The target is an isomerase from Megamimivirinae: MTNTNIFITNINKETINNNNYRKVLYTTKDQQLVVMSLKPHEDIEFEIHHNNDQFIRIEKGKGMALIGKNHENKYLLEDDTCIIIPAGTYHQIINTSDTEYLKLYTIYSPPHHPKNKIDIRKPNESQKGGQNYDDKYHKYKQKYLSLKNKMNSQR

The starting nanobody, numbered sequentially along its chain: QVQLQESGGGLVQAGGSLRLSCAASGRTDGVNVMGWYRQAPGKEREFVATIILTIYPDYADSVKGRFTISRDNAKNTVYLQMNSLKPEDTAVYYCAAIKKTIGVVSNEISSMDYWGQGTQVTVSS

A model of the two together, with the target as the first chain:
């Protein structure tokens, strides 16, 4: 034992103090530690990991896990909840609070995200076939302004 | 302890609509699931609809597309909008709730922690 690749942290403080949507803290061959912070009603998108198990621990907040291809199983999550999602399991994690952030850390086995990746905000998910919230908001805003201008020009 | 009070039942012609309400009172922290069950004369009580928080409704096949469940968290009240009513919908409708903050959510009658007293819905042909 001439080398150490030991990573030591207070994972509670790392998780609570993290303000990024997702931040990779440490990556080895077989494990990847990631902290996440979800805004009210934000989610970890519906997905499946064919080759990764995923451990999730809620450090603070309230949420739900939706499990199965048709969300057949729904689980309430609170502070200190642990869930292990085996490879090949459809899942979505949602912050169900109107006001509070959901703070969690997760371990992928094996690693899933690029080493040292930081996503300050939730990535855009064009593969869902719909518009993300920001795009939908801007489209609605433009439609509203167009209608408002049309009404003002009609006397 | 949680108390559930239904309202909005009554007599309606086939094809008509009714809206049921159920208000929860008492120690309602952790009441995260509310729903509706019904019991027709001579039949077992059956699942109609549930909603988790305000976001995840689930329905019995016999009412999908006709009934809509919704919930107002500020009032701790769940609603059942019943459209296109049929004589087969005639039953006593019971409000039910689960007081739970962690774990699996189930529509099984045995999973419900609290029940209302019921409100009669009668659909005449």
């Amino acid at each position: 034992m001439t080398n150490t690749n030991i990573f030591i942290t207070n994972i509670n403080k790392e998780t609570i103090n993290n303000n990024n949507y997702r931040k990779v803290l440490y990556t080895t061959k077989d494990q990847q530690l990631v902290v996440m912070s979800l805004k009210p009603h934000e989610d970890i998108e519906f997905e499946i990991h064919h080759n990764n198990d995923q451990f999730i621990r809620i450090e603070k907040g309230k949420g739900m896990a939706l499990i199965g291809k048709n969300h057949e199983n729904k689980y309430l999550l609170e502070d200190d909840t642990c869930i292990i999602i085996p490879a090949g399991t459809y899942h979505q994690i949602i912050n169900t609070s109107d006001t509070e952030y959901l703070k969690l850390y997760t371990i992928y086995s094996p690693p899933h995200h690029p080493k040292n990746k930081i996503d300050i905000r939730k990535p855009n998910e064009s593969q869902k076939g719909g518009q993300n919230y920001d795009d939908k908001y801007h489209k609605y805003k433009q439609k509203y302004l167009s209608l408002k201008n049309k009404m003002n020009s009609q006397r | 302890q949680v108390q559930l009070q239904e309202s909005g039942g009554g007599l309606v012609q086939a094809g008509g609509s009714l809206r049921l309400s159920c208000a929860a009172s008492g120690r309602t922290d952790g009441v995260n699931v509310m729903g509706w069950y019904r019991q027709a004369p001579g039949k077992e009580r059956e699942f109609v609809a549930t909603i988790i928080l305000t976001i995840y409704p689930d329905y019995a096949d016999s009412v999908k597309g006709r009934f809509t469940i919704s919930r107002d968290n500020a009032k701790n009240t769940v609603y059942l909008q019943m459209n296109s009513l049929k004589p087969e919908d005639t039953a006593v409708y019971y409000c039910a709730a689960i007081k739970k903050t962690i774990g699996v959510v189930s529509n099984e009658i045995s999973s419900m922690d609290y029940w209302g007293q019921g409100t009669q819905v009668t659909v005449s042909s």

All structures and binding outcomes here are computed predictions, not measurements.

## Round 1: K100E

The starting design is our first reference, and its K100, in CDR3, only grazes target L76. Does K100E affect predicted binding? It seems to: binding weakens sharply, so lysine stays.

The variant has no reliable pose, and so faint a contact hardly explains the loss. Perhaps a negative charge is unwelcome in a loop that lies beside target E78.

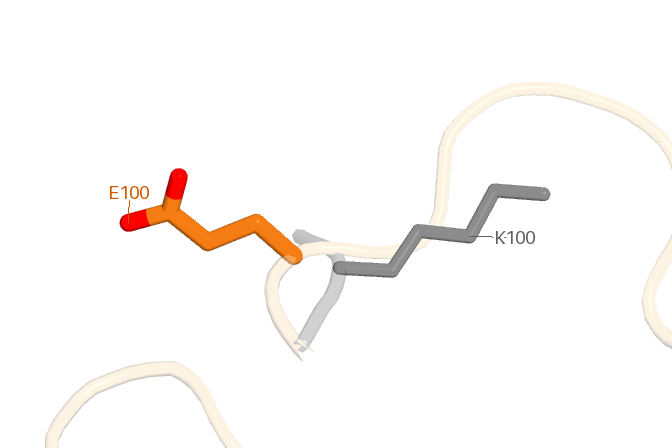
K100E laid onto the earlier pose, old side chain gray and new orange, with no target residue (blue in other close-ups) near enough to draw. Only one of the repeated predictions is pictured each time, with dashes for its possible hydrogen bonds; the discussion ignores those that don't recur across predictions.

## Round 2: V105I

Binder V105, in CDR3, makes a backbone-to-backbone hydrogen bond with target K74 and rests against target L76. Which is predicted to bind more tightly, the V105I variant or the reference? The reference is, and we keep it.

No trustworthy pose emerges with isoleucine. It is just one carbon larger than valine, which suggests little spare room against this target strand.

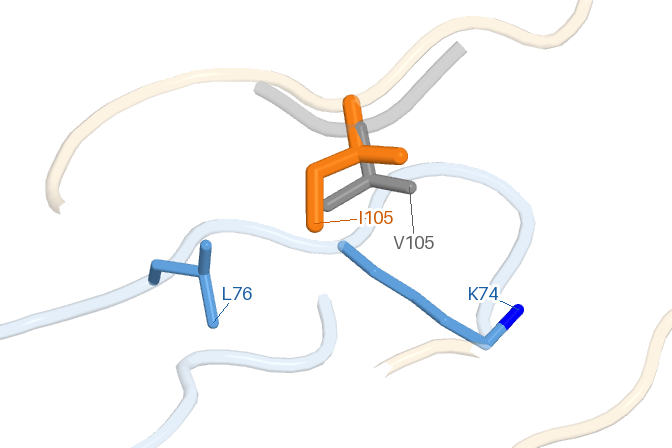
V105I with target K74 and L76.

## Round 3: T101D

In CDR3, binder T101 hydrogen-bonds to target E78, a loop residue. What's T101D likely to do to binding? Likely diminish it, so threonine remains.

The variant cannot be placed with confidence. Aspartate replaces a neutral hydroxyl with a negative charge, which probably repels the target's glutamate.

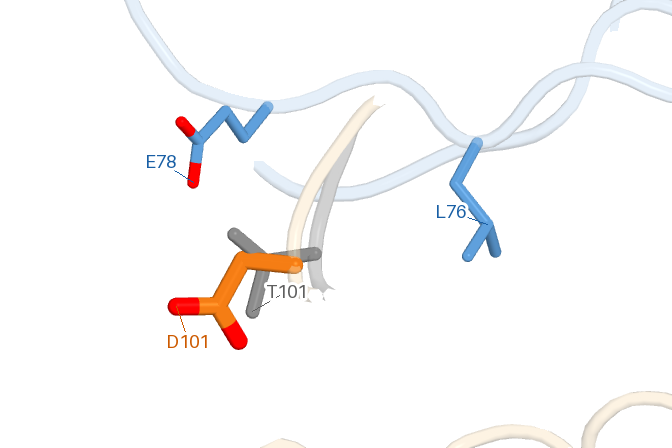
T101D laid onto the earlier pose, with target L76 and E78.

## Round 4: G103E

The backbone of binder G103, also in CDR3, hydrogen-bonds to the backbone of target L76. Is the G103E variant a weaker or stronger partner for the target? Weaker, by prediction, and the reference stands.

There is no dependable pose to inspect. Glycine has no side chain and bends in ways other residues resist, and either property may help the two backbones meet.

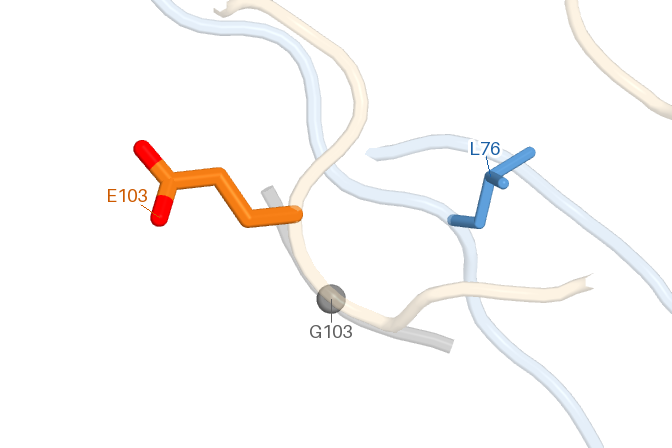
G103E laid onto the earlier pose, with target L76.

## Round 5: V104P

Next along CDR3, binder V104 lies against target Y75. Does V104P change how the nanobody binds? It seems to: predicted binding improves, and this variant becomes the reference.

Proline keeps the contact with target Y75, while binder V105 now also packs against target K74. The proline ring restricts its own backbone, so it may hold the loop in a shape that suits the target strand.

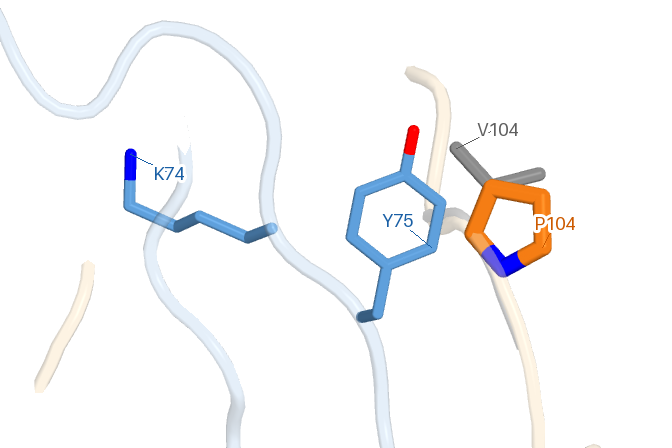
V104P with target K74 and Y75, the old binder laid onto the new pose.

## Round 6: G103E

With proline beside it, binder G103 still shares a backbone hydrogen bond with target L76. Compare G103E on this background with the new reference: which is expected to bind more tightly? The reference, by a wide margin, so glycine stays.

Again no credible pose results. Glutamate fares poorly with either neighbor, which points to a constraint at position 103 itself.

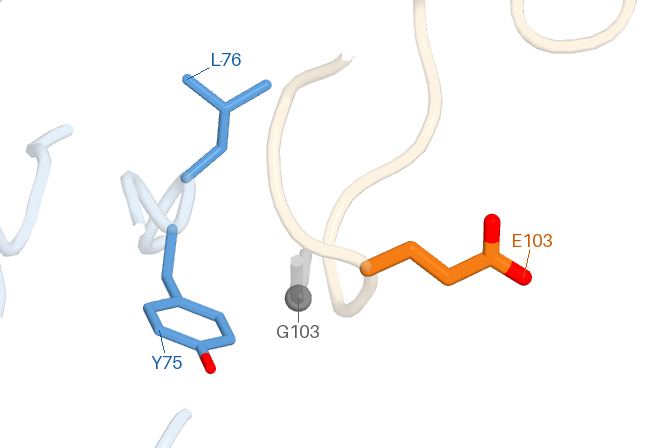
G103E with target Y75 and L76.

## Round 7: I102F

Binder I102, in CDR3, sits against target E78 and T81. What's I102F likely to do to binding? Likely enhance it greatly, and the mutation joins V104P in the reference.

Phenylalanine touches the same two residues, and binder K100 now settles against target L76. A broad, flat ring plausibly covers the threonine and the carbon stem of the glutamate more fully than isoleucine does. A contact can thus improve without changing partners.

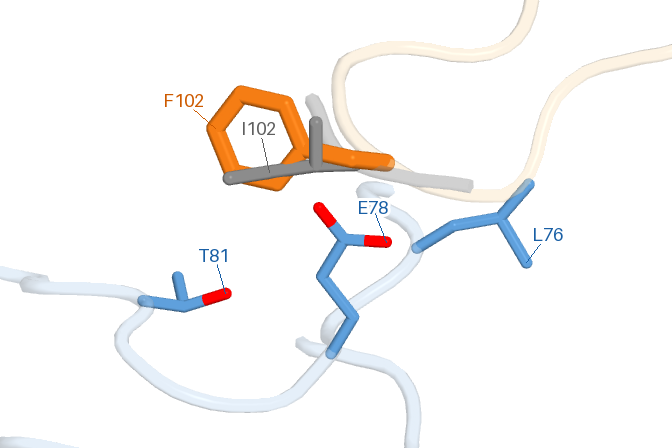
I102F with target L76, E78 and T81.

## Round 8: V105I

Binder V105 now presses on both target K74 and L76, and retains its backbone bond to the former. In this setting, is the V105I variant a weaker or stronger partner? Much weaker, the prediction says, so we keep valine.

Isoleucine preserves those local contacts, but the pose shifts. Binder T101 loses its hydrogen bond to target E78, binder F102 leaves target T81, and binder G103 loses its backbone bond to target L76. The extra bulk seems to pry the neighboring stretch of CDR3 away.

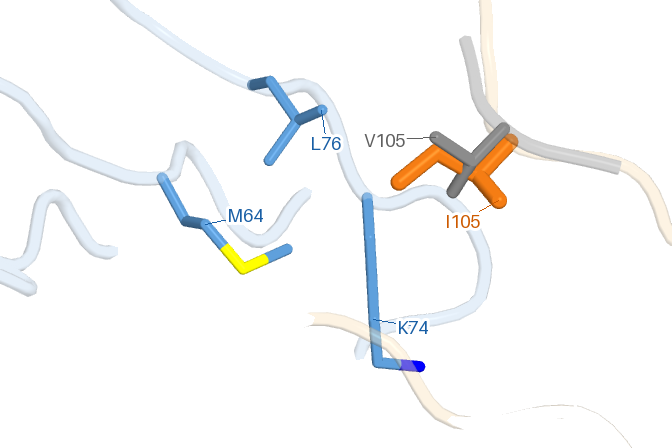
V105I with target M64, K74 and L76, the old binder laid onto the new pose.

## Round 9: T101F

Return to binder T101 and its hydrogen bond with target E78. Does T101F make a difference to binding? It seems to: computed binding falls steeply, and the mutation is set aside.

The ring leans on target L76 instead, and the nanobody moves. Binder P104 gains a contact with target N73, but binder Y56, K100 and F102 part from target I94, L76 and E78, respectively. Making room for an aromatic ring here probably disturbs packing across the site.

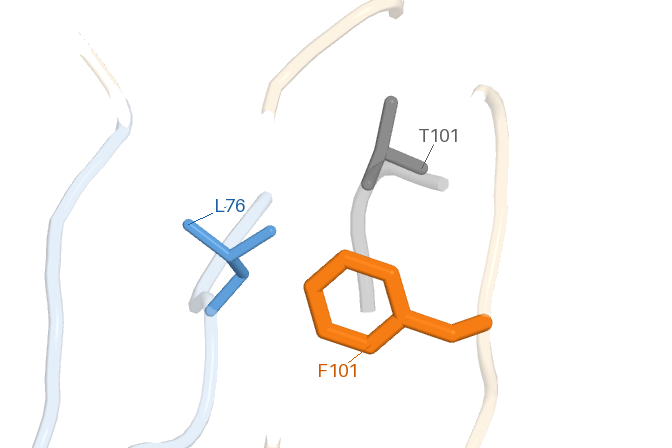
T101F with target L76, the old binder laid onto the new pose.

## Round 10: Y56W

Over in CDR2, binder Y56 rests on a hydrophobic patch formed by target M64, L66 and I94. Which should bind more tightly in the model, the Y56W variant or the reference? The reference, by far, and tyrosine is retained.

In a shifted pose, tryptophan touches target M64, K74, T96 and Y140, and binder I55 reaches target Y140, K143 and Y144. Meanwhile binder K100 leaves target L76, and binder T101 and F102 both lose target E78. The larger ring apparently cannot sit where tyrosine does, and the new contacts do not seem to repay the disruption of CDR3.

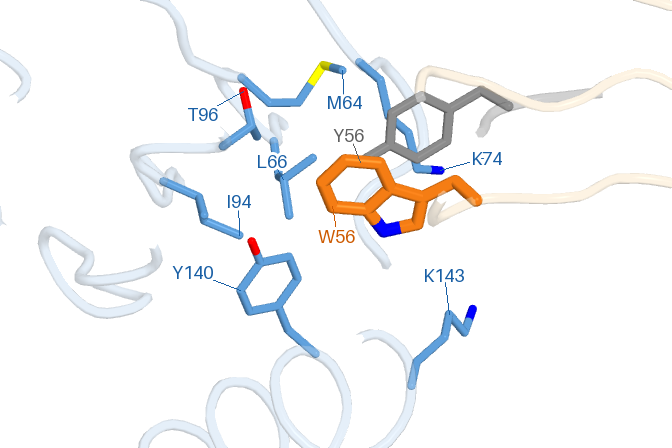
Y56W with target M64, L66, K74, I94, T96, Y140 and K143.

## Round 11: L53A

Binder L53, in CDR2, contacts target T96 in the current reference. What's L53A likely to do to binding? Likely strengthen it, and we carry it forward with V104P and I102F.

Alanine still touches target T96 as the pose adjusts. Binder T54 gains a hydrogen bond to target D98, and binder I55 meets target H41 and T96, although binder I52 leaves target K74 and binder Y56 leaves target I94. Trimming this side chain may let its neighbors approach the surface.

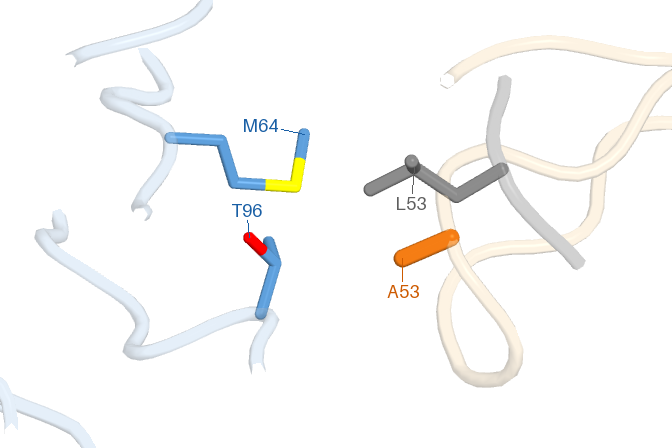
L53A with target M64 and T96.

## Round 12: T101K

Binder T101 still offers its hydrogen bond to target E78. Is the T101K variant a weaker or stronger partner? Apparently neither, as modelled, so the reference keeps threonine.

Lysine only brushes target L76, L77 and E78, so the hydrogen bond looks replaceable. A flexible, positive side chain near the glutamate may compensate in a way that acidic aspartate and rigid, bulky phenylalanine cannot.

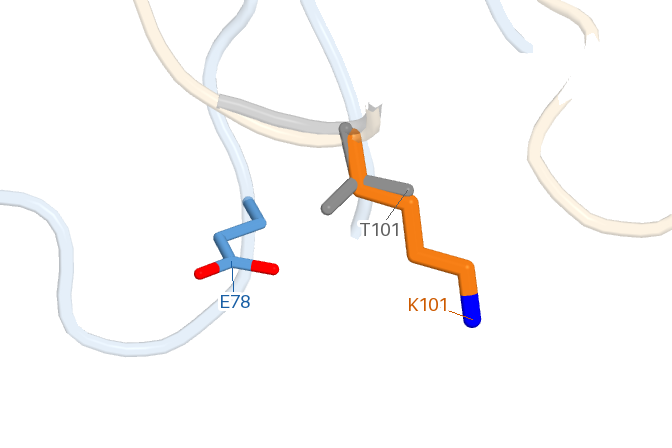
T101K with target E78, the old binder laid onto the new pose.

## Round 13: T54V

Binder T54, in CDR2, hydrogen-bonds to target D98, and valine has a similar shape without the hydroxyl. Does T54V affect predicted binding? It doesn't appear to, and the reference is unchanged.

Valine makes only glancing contact with target H41 and D98, while binder I55 picks up target I94. Either the hydrogen bond is worth little, as is common where water competes, or the added packing offsets its loss.

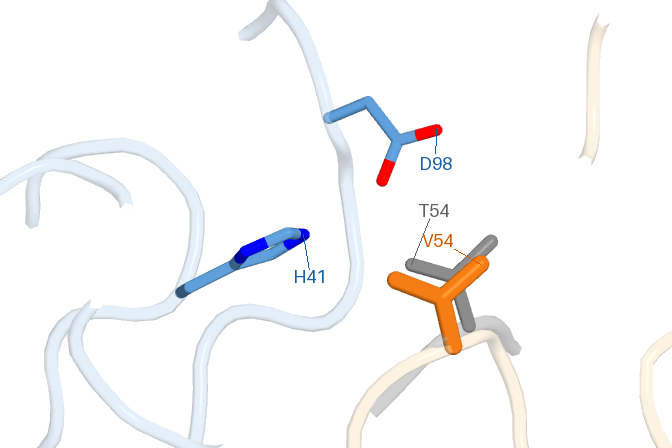
T54V with target H41 and D98.

## Round 14: T54L

T54L puts a longer hydrophobic side chain in place of the same binder threonine, the partner of target D98. Set this variant beside the reference: which is predicted to bind more tightly? Neither; they look equivalent, and threonine stays.

Leucine finds no lasting contact, and the pose shifts, costing binder framework residue N73 its hydrogen bond to target D98. In exchange, binder I52 and A53 touch target K74 and M64, respectively, and binder D58 forms a salt bridge with target K74. CDR2 seems able to trade one set of contacts for another.

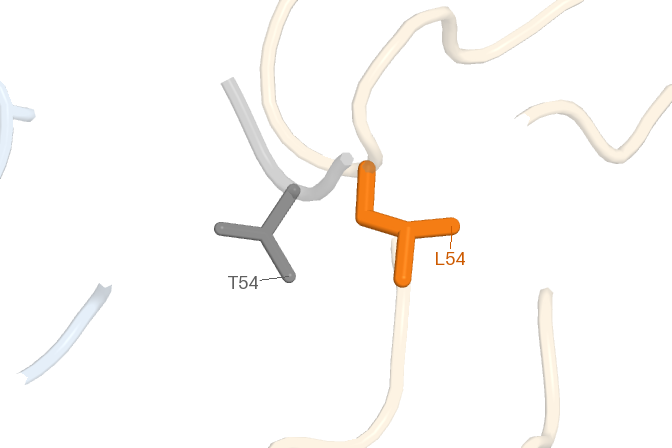
T54L, the old binder laid onto the new pose, with no target residue near enough to draw.

## Round 15: G103L

Back in CDR3, binder G103 pairs its backbone with that of target L76. What's G103L likely to do to binding? Likely diminish it severely, so we hold on to glycine.

The variant finds no convincing pose. Because uncharged leucine suffers as glutamate does, the trouble probably lies in side-chain bulk or backbone shape more than in charge.

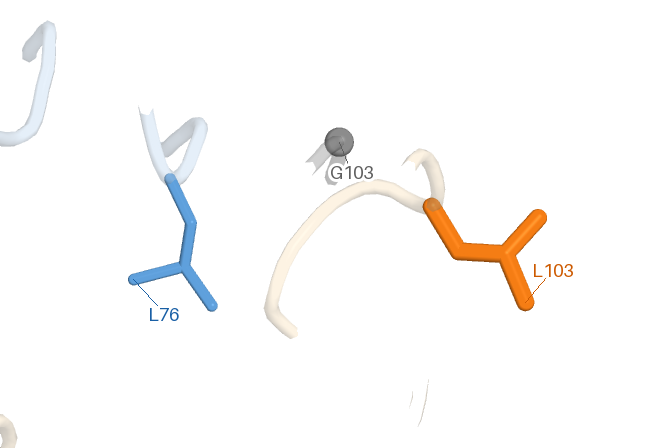
G103L laid onto the earlier pose, with target L76.

## Round 16: I52F

Binder I52, in CDR2, leans on target M64. Does I52F make a weaker or stronger partner? Neither, as far as the prediction shows, and isoleucine remains.

Phenylalanine touches target M64 and K74 in a shifted pose. Binder A53 gains target M64, while binder T54 loses its bond to target D98, so gains and losses may simply cancel.

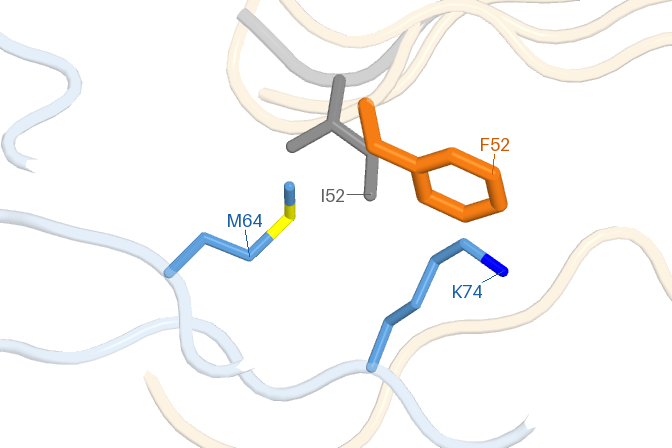
I52F with target M64 and K74, the old binder laid onto the new pose.

## Round 17: I55F

Binder I55, in CDR2, lies against target H41 and T96. Does I55F alter the expected strength of binding? It doesn't appear to, so the mutation is not kept.

The pose moves and the ring meets target K141 instead. Binder Y56 hydrogen-bonds to target H41 and packs against it and target I94, but leaves target L66. Binder N32, in CDR1, loses target L76, and binder A53 loses target T96. This looks like another even exchange.

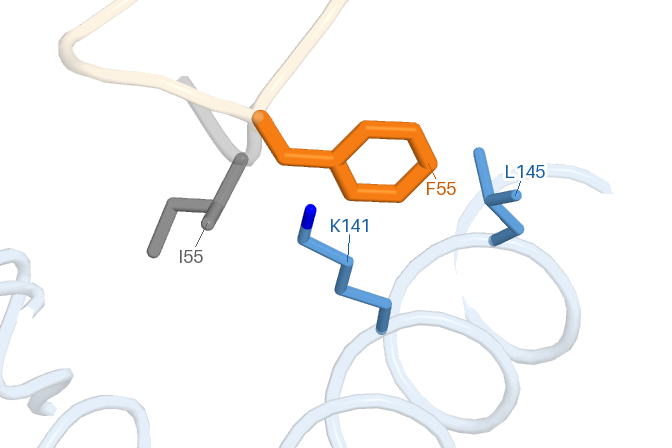
I55F with target K141 and L145, the old binder laid onto the new pose.

## What does this target want?

The best design of the series carries L53A, I102F and V104P. It is predicted to bind far better than the start, with a confidently modelled interface.

Its sequence: QVQLQESGGGLVQAGGSLRLSCAASGRTDGVNVMGWYRQAPGKEREFVATIIATIYPDYADSVKGRFTISRDNAKNTVYLQMNSLKPEDTAVYYCAAIKKTFGPVSNEISSMDYWGQGTQVTVSS

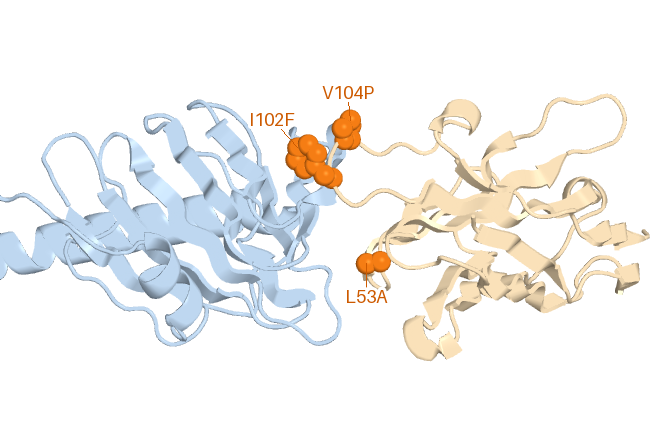
The final complex, target pale blue and binder pale orange, with side chains that differ from the start as orange spheres.

The predictions favor a CDR3 fitted closely along the target stretch from K74 to E78, with backbone hydrogen bonds from binder G103 and V105. They prefer an aromatic phenylalanine at binder position 102, over target E78 and T81, and a rigid proline at 104, against target Y75. They favor keeping glycine at 103, compact valine at 105 and lysine at 100, with either threonine or lysine at 101.

In CDR2, they favor tyrosine at binder position 56, on target M64 and L66, and a small alanine at 53, beside target T96. Binder positions 52, 54 and 55 accept the hydrophobic replacements tried, with no predicted gain.

And what do the predictions warn against? An acidic residue at binder position 100 or 101, a bulky ring at 101, a sizeable side chain at 103, tryptophan at 56, and even the one extra carbon of isoleucine at 105.